# Fitting an antibody to bacterial glutaredoxin

This site on bacterial glutaredoxin poses a mixed chemical problem. Exposed aromatic rings, which favor shelter from water, lie beside charged and polar side chains, which are costly to bury without a partner. An antibody Fv has to accommodate both.

Target sequence: MPPVVIYTTAWCPYCIRAKQLLQRKGVDFQEIACDGKPELRAELARKAGSTTVPQIWIGETHVGGCDDLHALERAGKLDALLSA

Starting antibody: VH: EVKLLESGGGLVQPGGSQKLSCAASGFTDNDFWMSWVRQAPGKGLEWIGEINEDGSTTNYTPSLKDKFIISRDNAKNTLYLQMSKVRSEDTALYYCARPDESGREYWGQGTTLTVSS VL: DIVMTQAAFSNPVTLGTSASISCRSSKSFVNSEALKLLYWYLQKPGQSPQLLIYQLSKRASGVPDRFSSSGSGTDFTLRISRVEAEDVGVYYCAQILDLPYTFGGGTKLEIK

In silico complex, binder last:
Amino acid sequence: MPPVVIYTTAWCPYCIRAKQLLQRKGVDFQEIACDGKPELRAELARKAGSTTVPQIWIGETHVGGCDDLHALERAGKLDALLSA
Amino acid sequence: EVKLLESGGGLVQPGGSQKLSCAASGFTDNDFWMSWVRQAPGKGLEWIGEINEDGSTTNYTPSLKDKFIISRDNAKNTLYLQMSKVRSEDTALYYCARPDESGREYWGQGTTLTVSS
Amino acid sequence: DIVMTQAAFSNPVTLGTSASISCRSSKSFVNSEALKLLYWYLQKPGQSPQLLIYQLSKRASGVPDRFSSSGSGTDFTLRISRVEAEDVGVYYCAQILDLPYTFGGGTKLEIK
Repeated sequence: MPPVVIYTTAWCPYCIRAKQLLQRKGVDFQEIACDGKPELRAELARKAGSTTVPQIWIGETHVGGCDDLHALERAGKLDALLSA
Repeated sequence: EVKLLESGGGLVQPGGSQKLSCAASGFTDNDFWMSWVRQAPGKGLEWIGEINEDGSTTNYTPSLKDKFIISRDNAKNTLYLQMSKVRSEDTALYYCARPDESGREYWGQGTTLTVSS
Repeated sequence: DIVMTQAAFSNPVTLGTSASISCRSSKSFVNSEALKLLYWYLQKPGQSPQLLIYQLSKRASGVPDRFSSSGSGTDFTLRISRVEAEDVGVYYCAQILDLPYTFGGGTKLEIK
């Protein structure tokens, strides 16, 4: 299973909803909390092209945010990405 | 001192438009989603919608989606609710709300919109 | 839409005794992350709502430890030990599990 990383803030509903989907898939994801850490938001701008959260990587693939993660699930593509 | 202050309420005719503001002061960043919640007289709380950190994503209660527009201006630390096609059932106290990192959520005192002929 | 159901009134309580307020969801909170999407609010008379409990069981800043909350699936309970006069108000459960976010109808805590 490739590493799964999610950037979040506390009380971000979409962050929790993304984690809920990953948890349903049995994923042991790494959470990087951005609260009060402007350097992590700057890192997101560089790596993702956006400072918003959530931002999700599966291996080297930048999935995007919560809507993007759920779109992969609806298309039946999320399990394959998690298995690569 | 951290504070949210709503304004822009008042009396509006049915079918009219109104823009509410929520001025945020004392916050050091804009790294949180913000929301609008309303409370009709004698009724419970109704979530209107929310907006993310940079304003790129908004979500609404579906029945309000075509009538209300949430926006924010982070340079002015201000959240907005643009309302159109208002009806008597939109009469309510309108609150803005914002969480923070310490298990704390800030609410303003609310601004009242009254829709009547 | 997820419907959050609360009785409009608690049984009236005597000061210093315990109270319980129930909340039932039309949709199950199926795992530990989902359970973090249940919140409780208090609205004291004439005041704005205030966050009381977040993420099912964590007390908001400044909330005394006589407030506690638990539950799973569709059934949730807020408990107040040693009720004080300042606890009078309307208690709302809220879900952010699915859009649109919804509040319960509110339960008014009454003192005998």

All structures and binding effects here are predicted by computation, and none is measured in a laboratory. HC and LC mark the antibody's heavy and light chain residues, numbered sequentially along each chain, while unmarked residues belong to the target. The best design at any point is called the current lead.

## Design 1

What follows from swapping HC Glu53 to Leu in CDR-H2 and LC Glu33 to Val in CDR-L1?

The pair is predicted to weaken binding. Two acidic side chains become hydrophobic, but neither this design nor the starting antibody can be placed reliably on the target, so contacts offer no explanation. Both swaps are dropped.

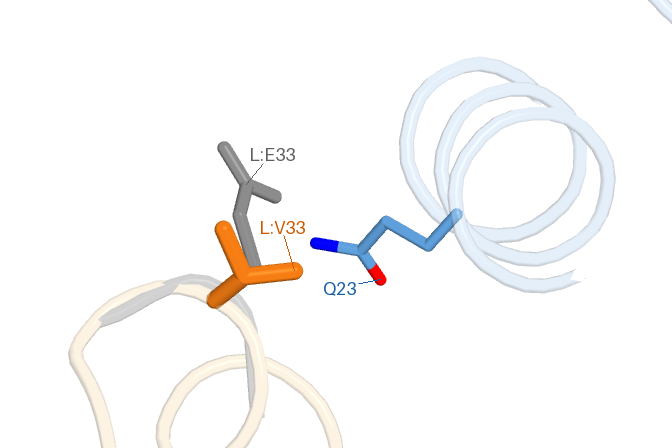
LC Glu33 to Val is overlaid near target Gln23, with the old side chain gray, the new one orange and the target blue. These views use one predicted model apiece and draw its polar contacts as dashes; only those that persist from model to model count as bonds in the text.

## Design 2

How does LC Ser32 to Ala, in CDR-L1, affect the antibody?

It is expected to hurt. The swap removes a hydroxyl, but with the binding geometry uncertain before and after, no particular hydrogen bond can be blamed. The starting antibody remains the current lead.

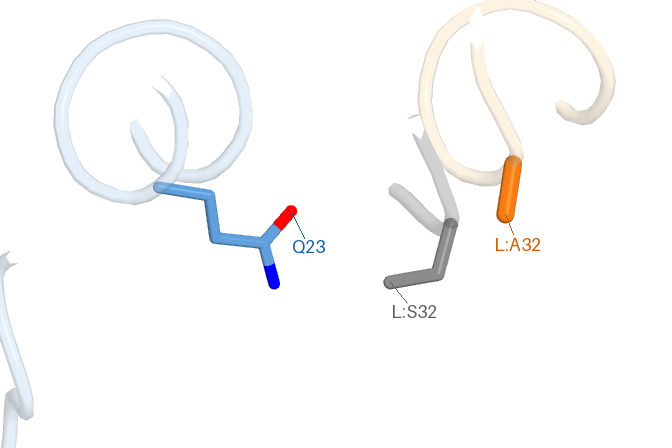
LC Ser32 to Ala is shown with target Gln23.

## Design 3

What happens with HC Trp33 to Tyr in CDR-H1 and HC Pro99 to Tyr in CDR-H3?

Together they are predicted to strengthen binding, and this design becomes the current lead. A well-defined complex emerges, with HC Tyr33 against Tyr14 and HC Tyr99 across Trp11, Cys12 and Pro13. Tyrosine rings plausibly anchor the antibody by covering this largely nonpolar patch, though neither swap can be credited alone.

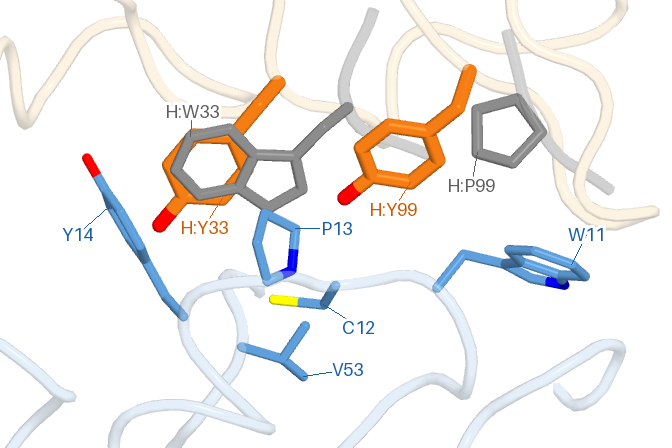
HC Trp33 to Tyr and HC Pro99 to Tyr appear with target Trp11, Cys12, Pro13 and Tyr14.

## Design 4

What is the effect of HC Tyr33 to Val together with LC Leu37 to Met in CDR-L1?

The combination is predicted to be deleterious and is set aside. HC Val33 meets Trp11 instead of Tyr14, and LC Met37 keeps leucine's contact with Ile16 but not Arg17. HC Glu50 also loses its hydrogen bond to Tyr14, and HC Tyr99 leaves Pro13. New contacts with Trp11 and a salt bridge to Lys19 apparently fail to compensate.

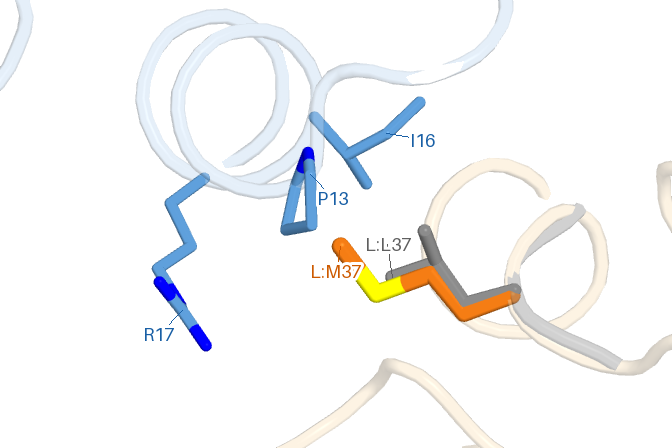
LC Leu37 to Met is overlaid beside target Pro13, Ile16 and Arg17.

## Design 5

How does the antibody respond to HC Phe32 to Asp in CDR-H1?

This swap is expected to help, and it joins the current lead. Neither side chain contacts the target consistently, so the effect is probably indirect. LC Glu33 gains a salt bridge to Lys19, LC Ile96 gains a backbone hydrogen bond to Arg17, and LC Lys27 approaches the similarly charged Arg24. Meanwhile, HC Asp31 and HC Glu53 release Arg41. These mixed changes do not clearly explain the gain.

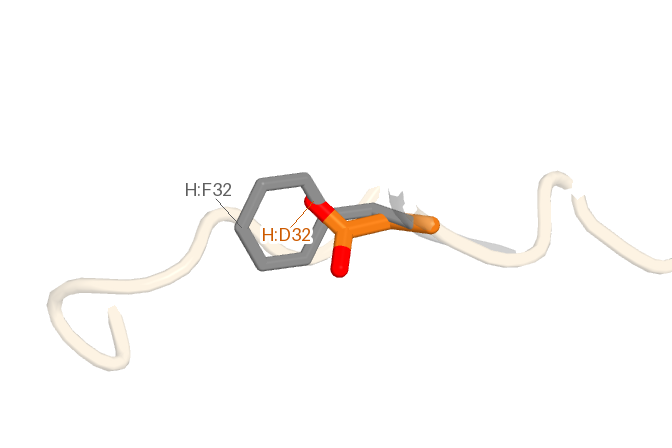
HC Phe32 to Asp is overlaid, with no target residue near enough to draw.

## Design 6

What comes of two CDR-L1 swaps, LC Asn31 to Leu and LC Leu37 to Asp?

They are predicted to weaken binding greatly, and neither is kept. In the current lead, LC Asn31 hydrogen-bonds to the Gln20 backbone and touches Gln23, while LC Leu37 rests among Ile16, Arg17 and Gln20. The new design has no dependable placement. Removing a hydrogen-bonding amide and putting a charge beside nonpolar Ile16 could each contribute.

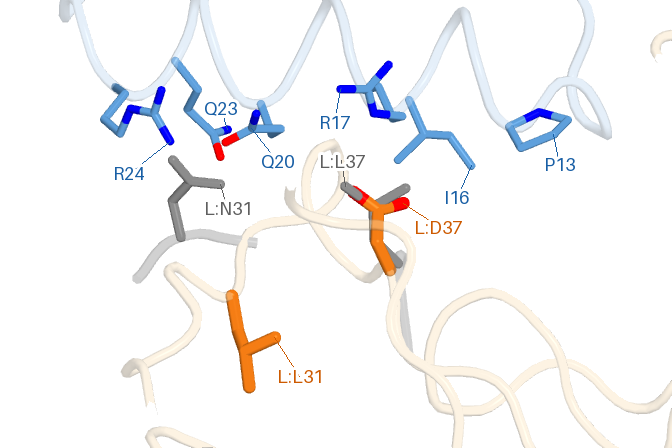
LC Asn31 to Leu and LC Leu37 to Asp are laid onto the earlier complex near target Ile16, Arg17, Gln20 and Gln23.

## Design 7

How does LC Asn31 to Ala fare alongside LC Ile96 to Tyr in CDR-L3?

A large loss of binding is predicted, so the current lead stands. Again the antibody's position becomes uncertain. Alanine cannot reproduce the side-chain hydrogen bond of LC Asn31. Tyrosine may be too bulky to replace LC Ile96, which touches Pro13 and bonds to Arg17 through its backbone.

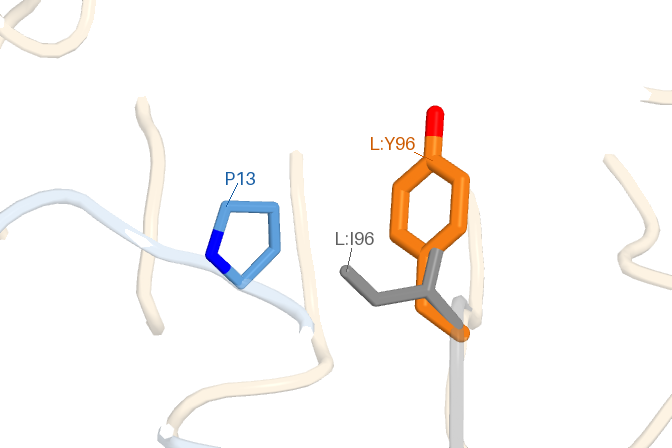
LC Ile96 to Tyr is laid onto the earlier complex beside target Pro13.

## Design 8

What results from LC Tyr39 to Ile in CDR-L1 and LC Leu97 to Ser in CDR-L3?

The pair is expected to hurt badly and is discarded. LC position 39 trades a faint contact with Pro13 for one with Trp11. Where LC Leu97 leans on Gln20, the smaller serine only grazes Gln20 and Arg17. Arg17 gains polar partners, but CDR-L1 loses hydrogen bonds to Gln20 and Gln23, suggesting a looser hold on that helix.

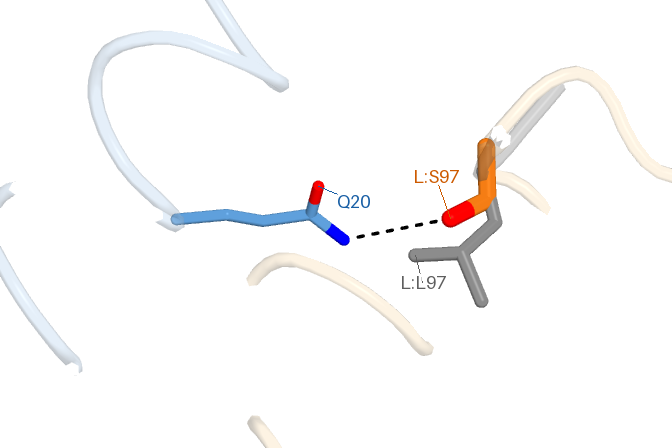
LC Leu97 to Ser is overlaid next to target Gln20.

## Design 9

What do HC Tyr33 to Phe and HC Tyr99 to His do together?

They are predicted to be strongly deleterious, so both tyrosines stay. The antibody shifts, and HC Phe33 spreads across Trp11 through Tyr14 but lacks the hydroxyl for a hydrogen bond to Asp67. HC His99 touches only Trp11, giving up Cys12, Pro13 and the hydrogen bonds to the Trp11 and Cys12 backbone. HC Glu50 also loses Tyr14, although contacts with Arg41 return. Aromatic rings alone seem insufficient for this pair of positions.

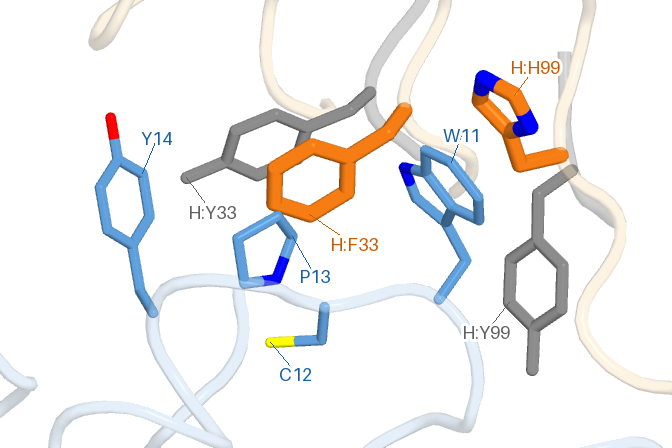
HC Tyr33 to Phe and HC Tyr99 to His are overlaid with target Trp11, Cys12, Pro13 and Tyr14.

## Design 10

What follows from LC Tyr39 to Arg plus the framework swap LC Tyr54 to Asn?

These swaps are predicted to strengthen binding greatly, and both enter the current lead. LC Arg39 only brushes Pro13, as tyrosine does, and LC Asn54 has less contact with Trp11 than the ring it replaces. However, LC Gln55 and LC Lys58 now settle against Trp11, while LC Ile96 leaves Pro13. Removing bulk may let CDR-L2 close around the tryptophan, but the two swaps' contributions cannot be separated.

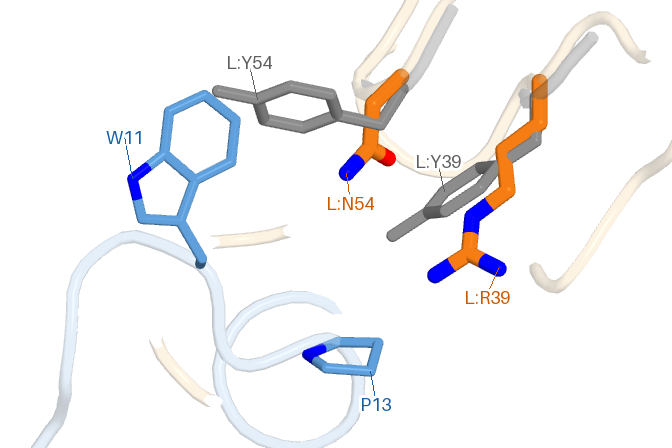
LC Tyr39 to Arg and LC Tyr54 to Asn appear with target Trp11 and Pro13.

## Design 11

What is the effect of LC Leu97 to Ile?

It is expected to hurt severely, and leucine is retained. The backbone hydrogen bond to Arg17 survives, but the contact with Gln20 disappears. Isoleucine has the same size as leucine and branches closer to the backbone, so shape probably matters here.

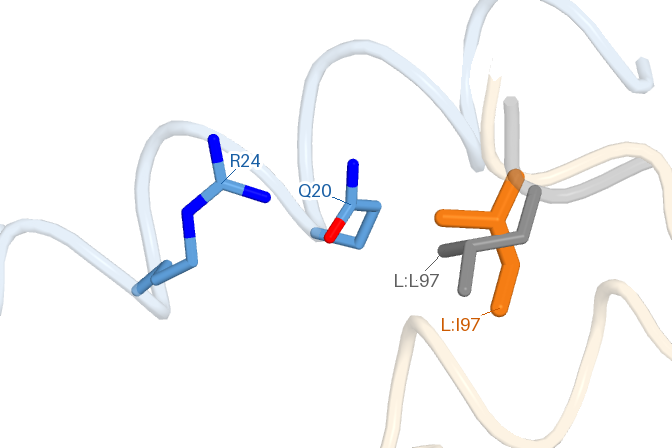
LC Leu97 to Ile is shown with target Gln20 and Arg24.

## Design 12

How does HC Ser102 to Ile, in CDR-H3, fare with LC Leu97 to Arg?

Much weaker binding is predicted, leaving the current lead unchanged. HC position 102 skims Trp11 with either side chain. LC Arg97 preserves the contacts with Arg17 and Gln20 but brings a positive charge near Arg24, as LC Lys27 moves away. Repulsion is a plausible cause, though the HC swap may contribute.

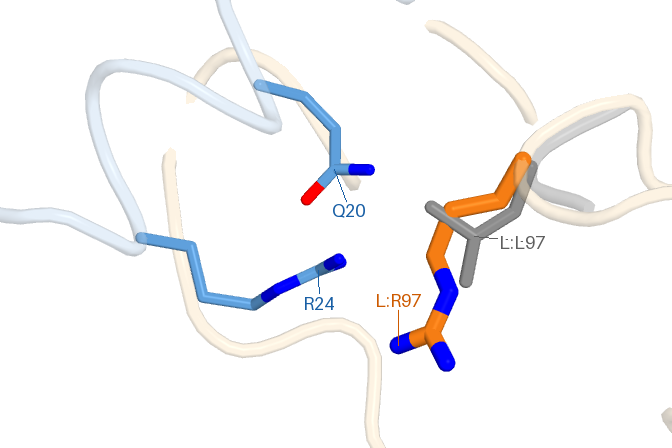
LC Leu97 to Arg is shown with target Gln20 and Arg24.

## Design 13

What does LC Lys27 to Gln, in CDR-L1, do?

The swap is predicted to be roughly neutral and is not adopted. It removes a positive charge near Arg24, and glutamine finds no lasting partner. LC Val30 gains contact with Arg24 while HC Thr57 loses Asp67. These changes may cancel, or water may already screen the repulsion.

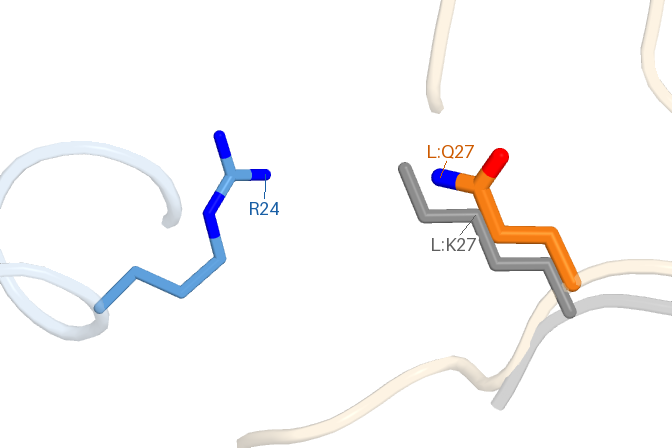
LC Lys27 to Gln appears with target Arg24.

## Design 14

What happens with HC Gly103 to Tyr in CDR-H3 and LC Tyr101 to Phe in CDR-L3?

The combination is predicted to be highly deleterious and is dropped. HC Tyr103 presses against Trp11, which glycine scarcely reaches, but LC Gln55 loses its contact there. LC Phe101 lies against Arg17 just as tyrosine does. The added ring may displace LC Gln55, although losing glycine's flexibility or the LC Tyr101 hydroxyl could also matter.

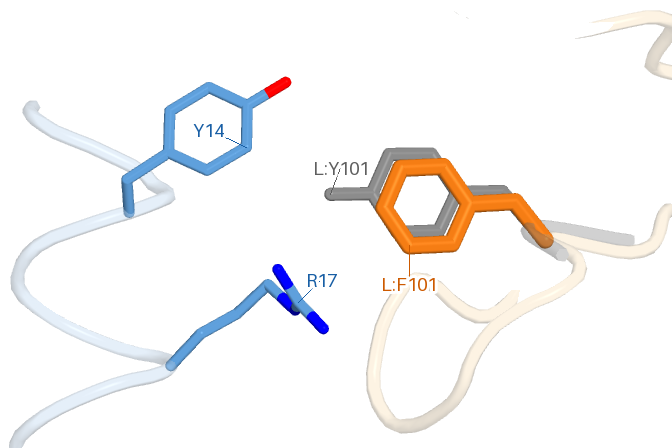
LC Tyr101 to Phe is shown with target Tyr14 and Arg17.

## Design 15

What comes of LC Leu37 to Tyr together with LC Asn54 to Pro?

They are predicted to weaken binding sharply, and neither is kept. The antibody no longer has a trustworthy placement, so its new contacts are unknown. Tyrosine may crowd leucine's space among Ile16, Arg17 and Gln20, while proline may distort the antibody's backbone near Trp11.

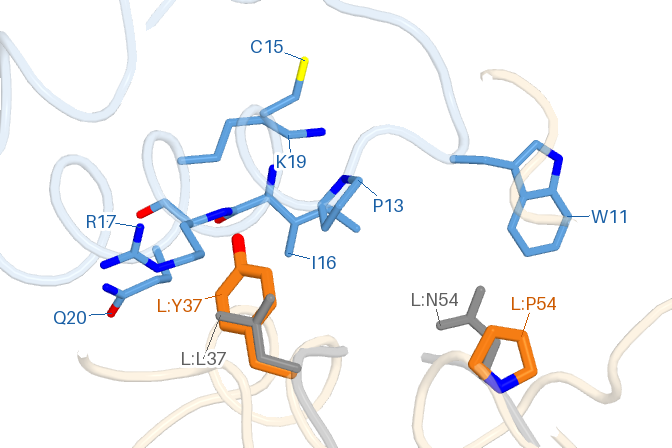
LC Leu37 to Tyr and LC Asn54 to Pro are laid onto the earlier complex near target Trp11, Ile16, Arg17 and Gln20.

## What the target asks of a binder

Design 10 is the best overall, with far stronger predicted binding than the starting antibody. It carries HC Phe32 to Asp, HC Trp33 to Tyr, HC Pro99 to Tyr, LC Tyr39 to Arg and LC Tyr54 to Asn.

Its sequence: VH: EVKLLESGGGLVQPGGSQKLSCAASGFTDNDDYMSWVRQAPGKGLEWIGEINEDGSTTNYTPSLKDKFIISRDNAKNTLYLQMSKVRSEDTALYYCARYDESGREYWGQGTTLTVSS VL: DIVMTQAAFSNPVTLGTSASISCRSSKSFVNSEALKLLRWYLQKPGQSPQLLINQLSKRASGVPDRFSSSGSGTDFTLRISRVEAEDVGVYYCAQILDLPYTFGGGTKLEIK

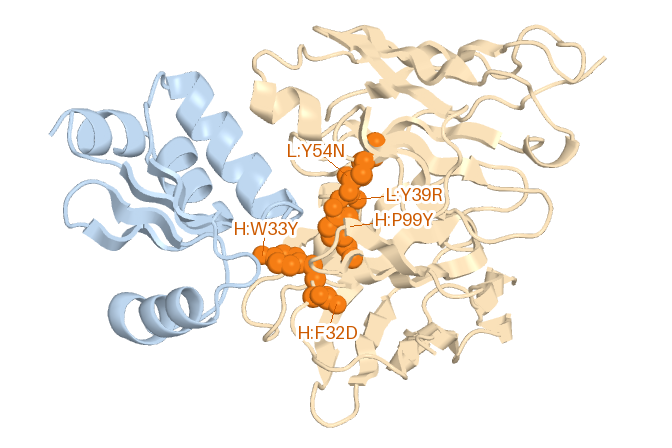
The whole complex shows the target in pale blue and the antibody in pale orange, with side chains that differ from the start as orange spheres.

Over the patch from Trp11 to Tyr14, the predictions favor rings that can also form hydrogen bonds: HC Tyr33 and HC Tyr99, supported by HC Glu50 at Tyr14. They also favor LC Arg39 paired with a compact LC Asn54, with LC Gln55 and LC Lys58 against Trp11. Outside the direct contacts, aspartate is preferred to phenylalanine at HC position 32.

Along the helix from Ile16 to Arg24, the favored arrangement has leucines at LC positions 37 and 97, the LC Asn31 amide bonded to the Gln20 backbone, and LC Glu33 paired with Lys19. HC Glu101 makes another salt bridge, to Arg41.

The predictions argue against reshaping LC Leu97, even to isoleucine. Less certainly, because these swaps come in pairs, they discourage replacing LC Leu37, LC Asn31 or the interface tyrosines, adding bulk at LC position 96 or HC position 103, and placing arginine at LC position 97 or proline at LC position 54.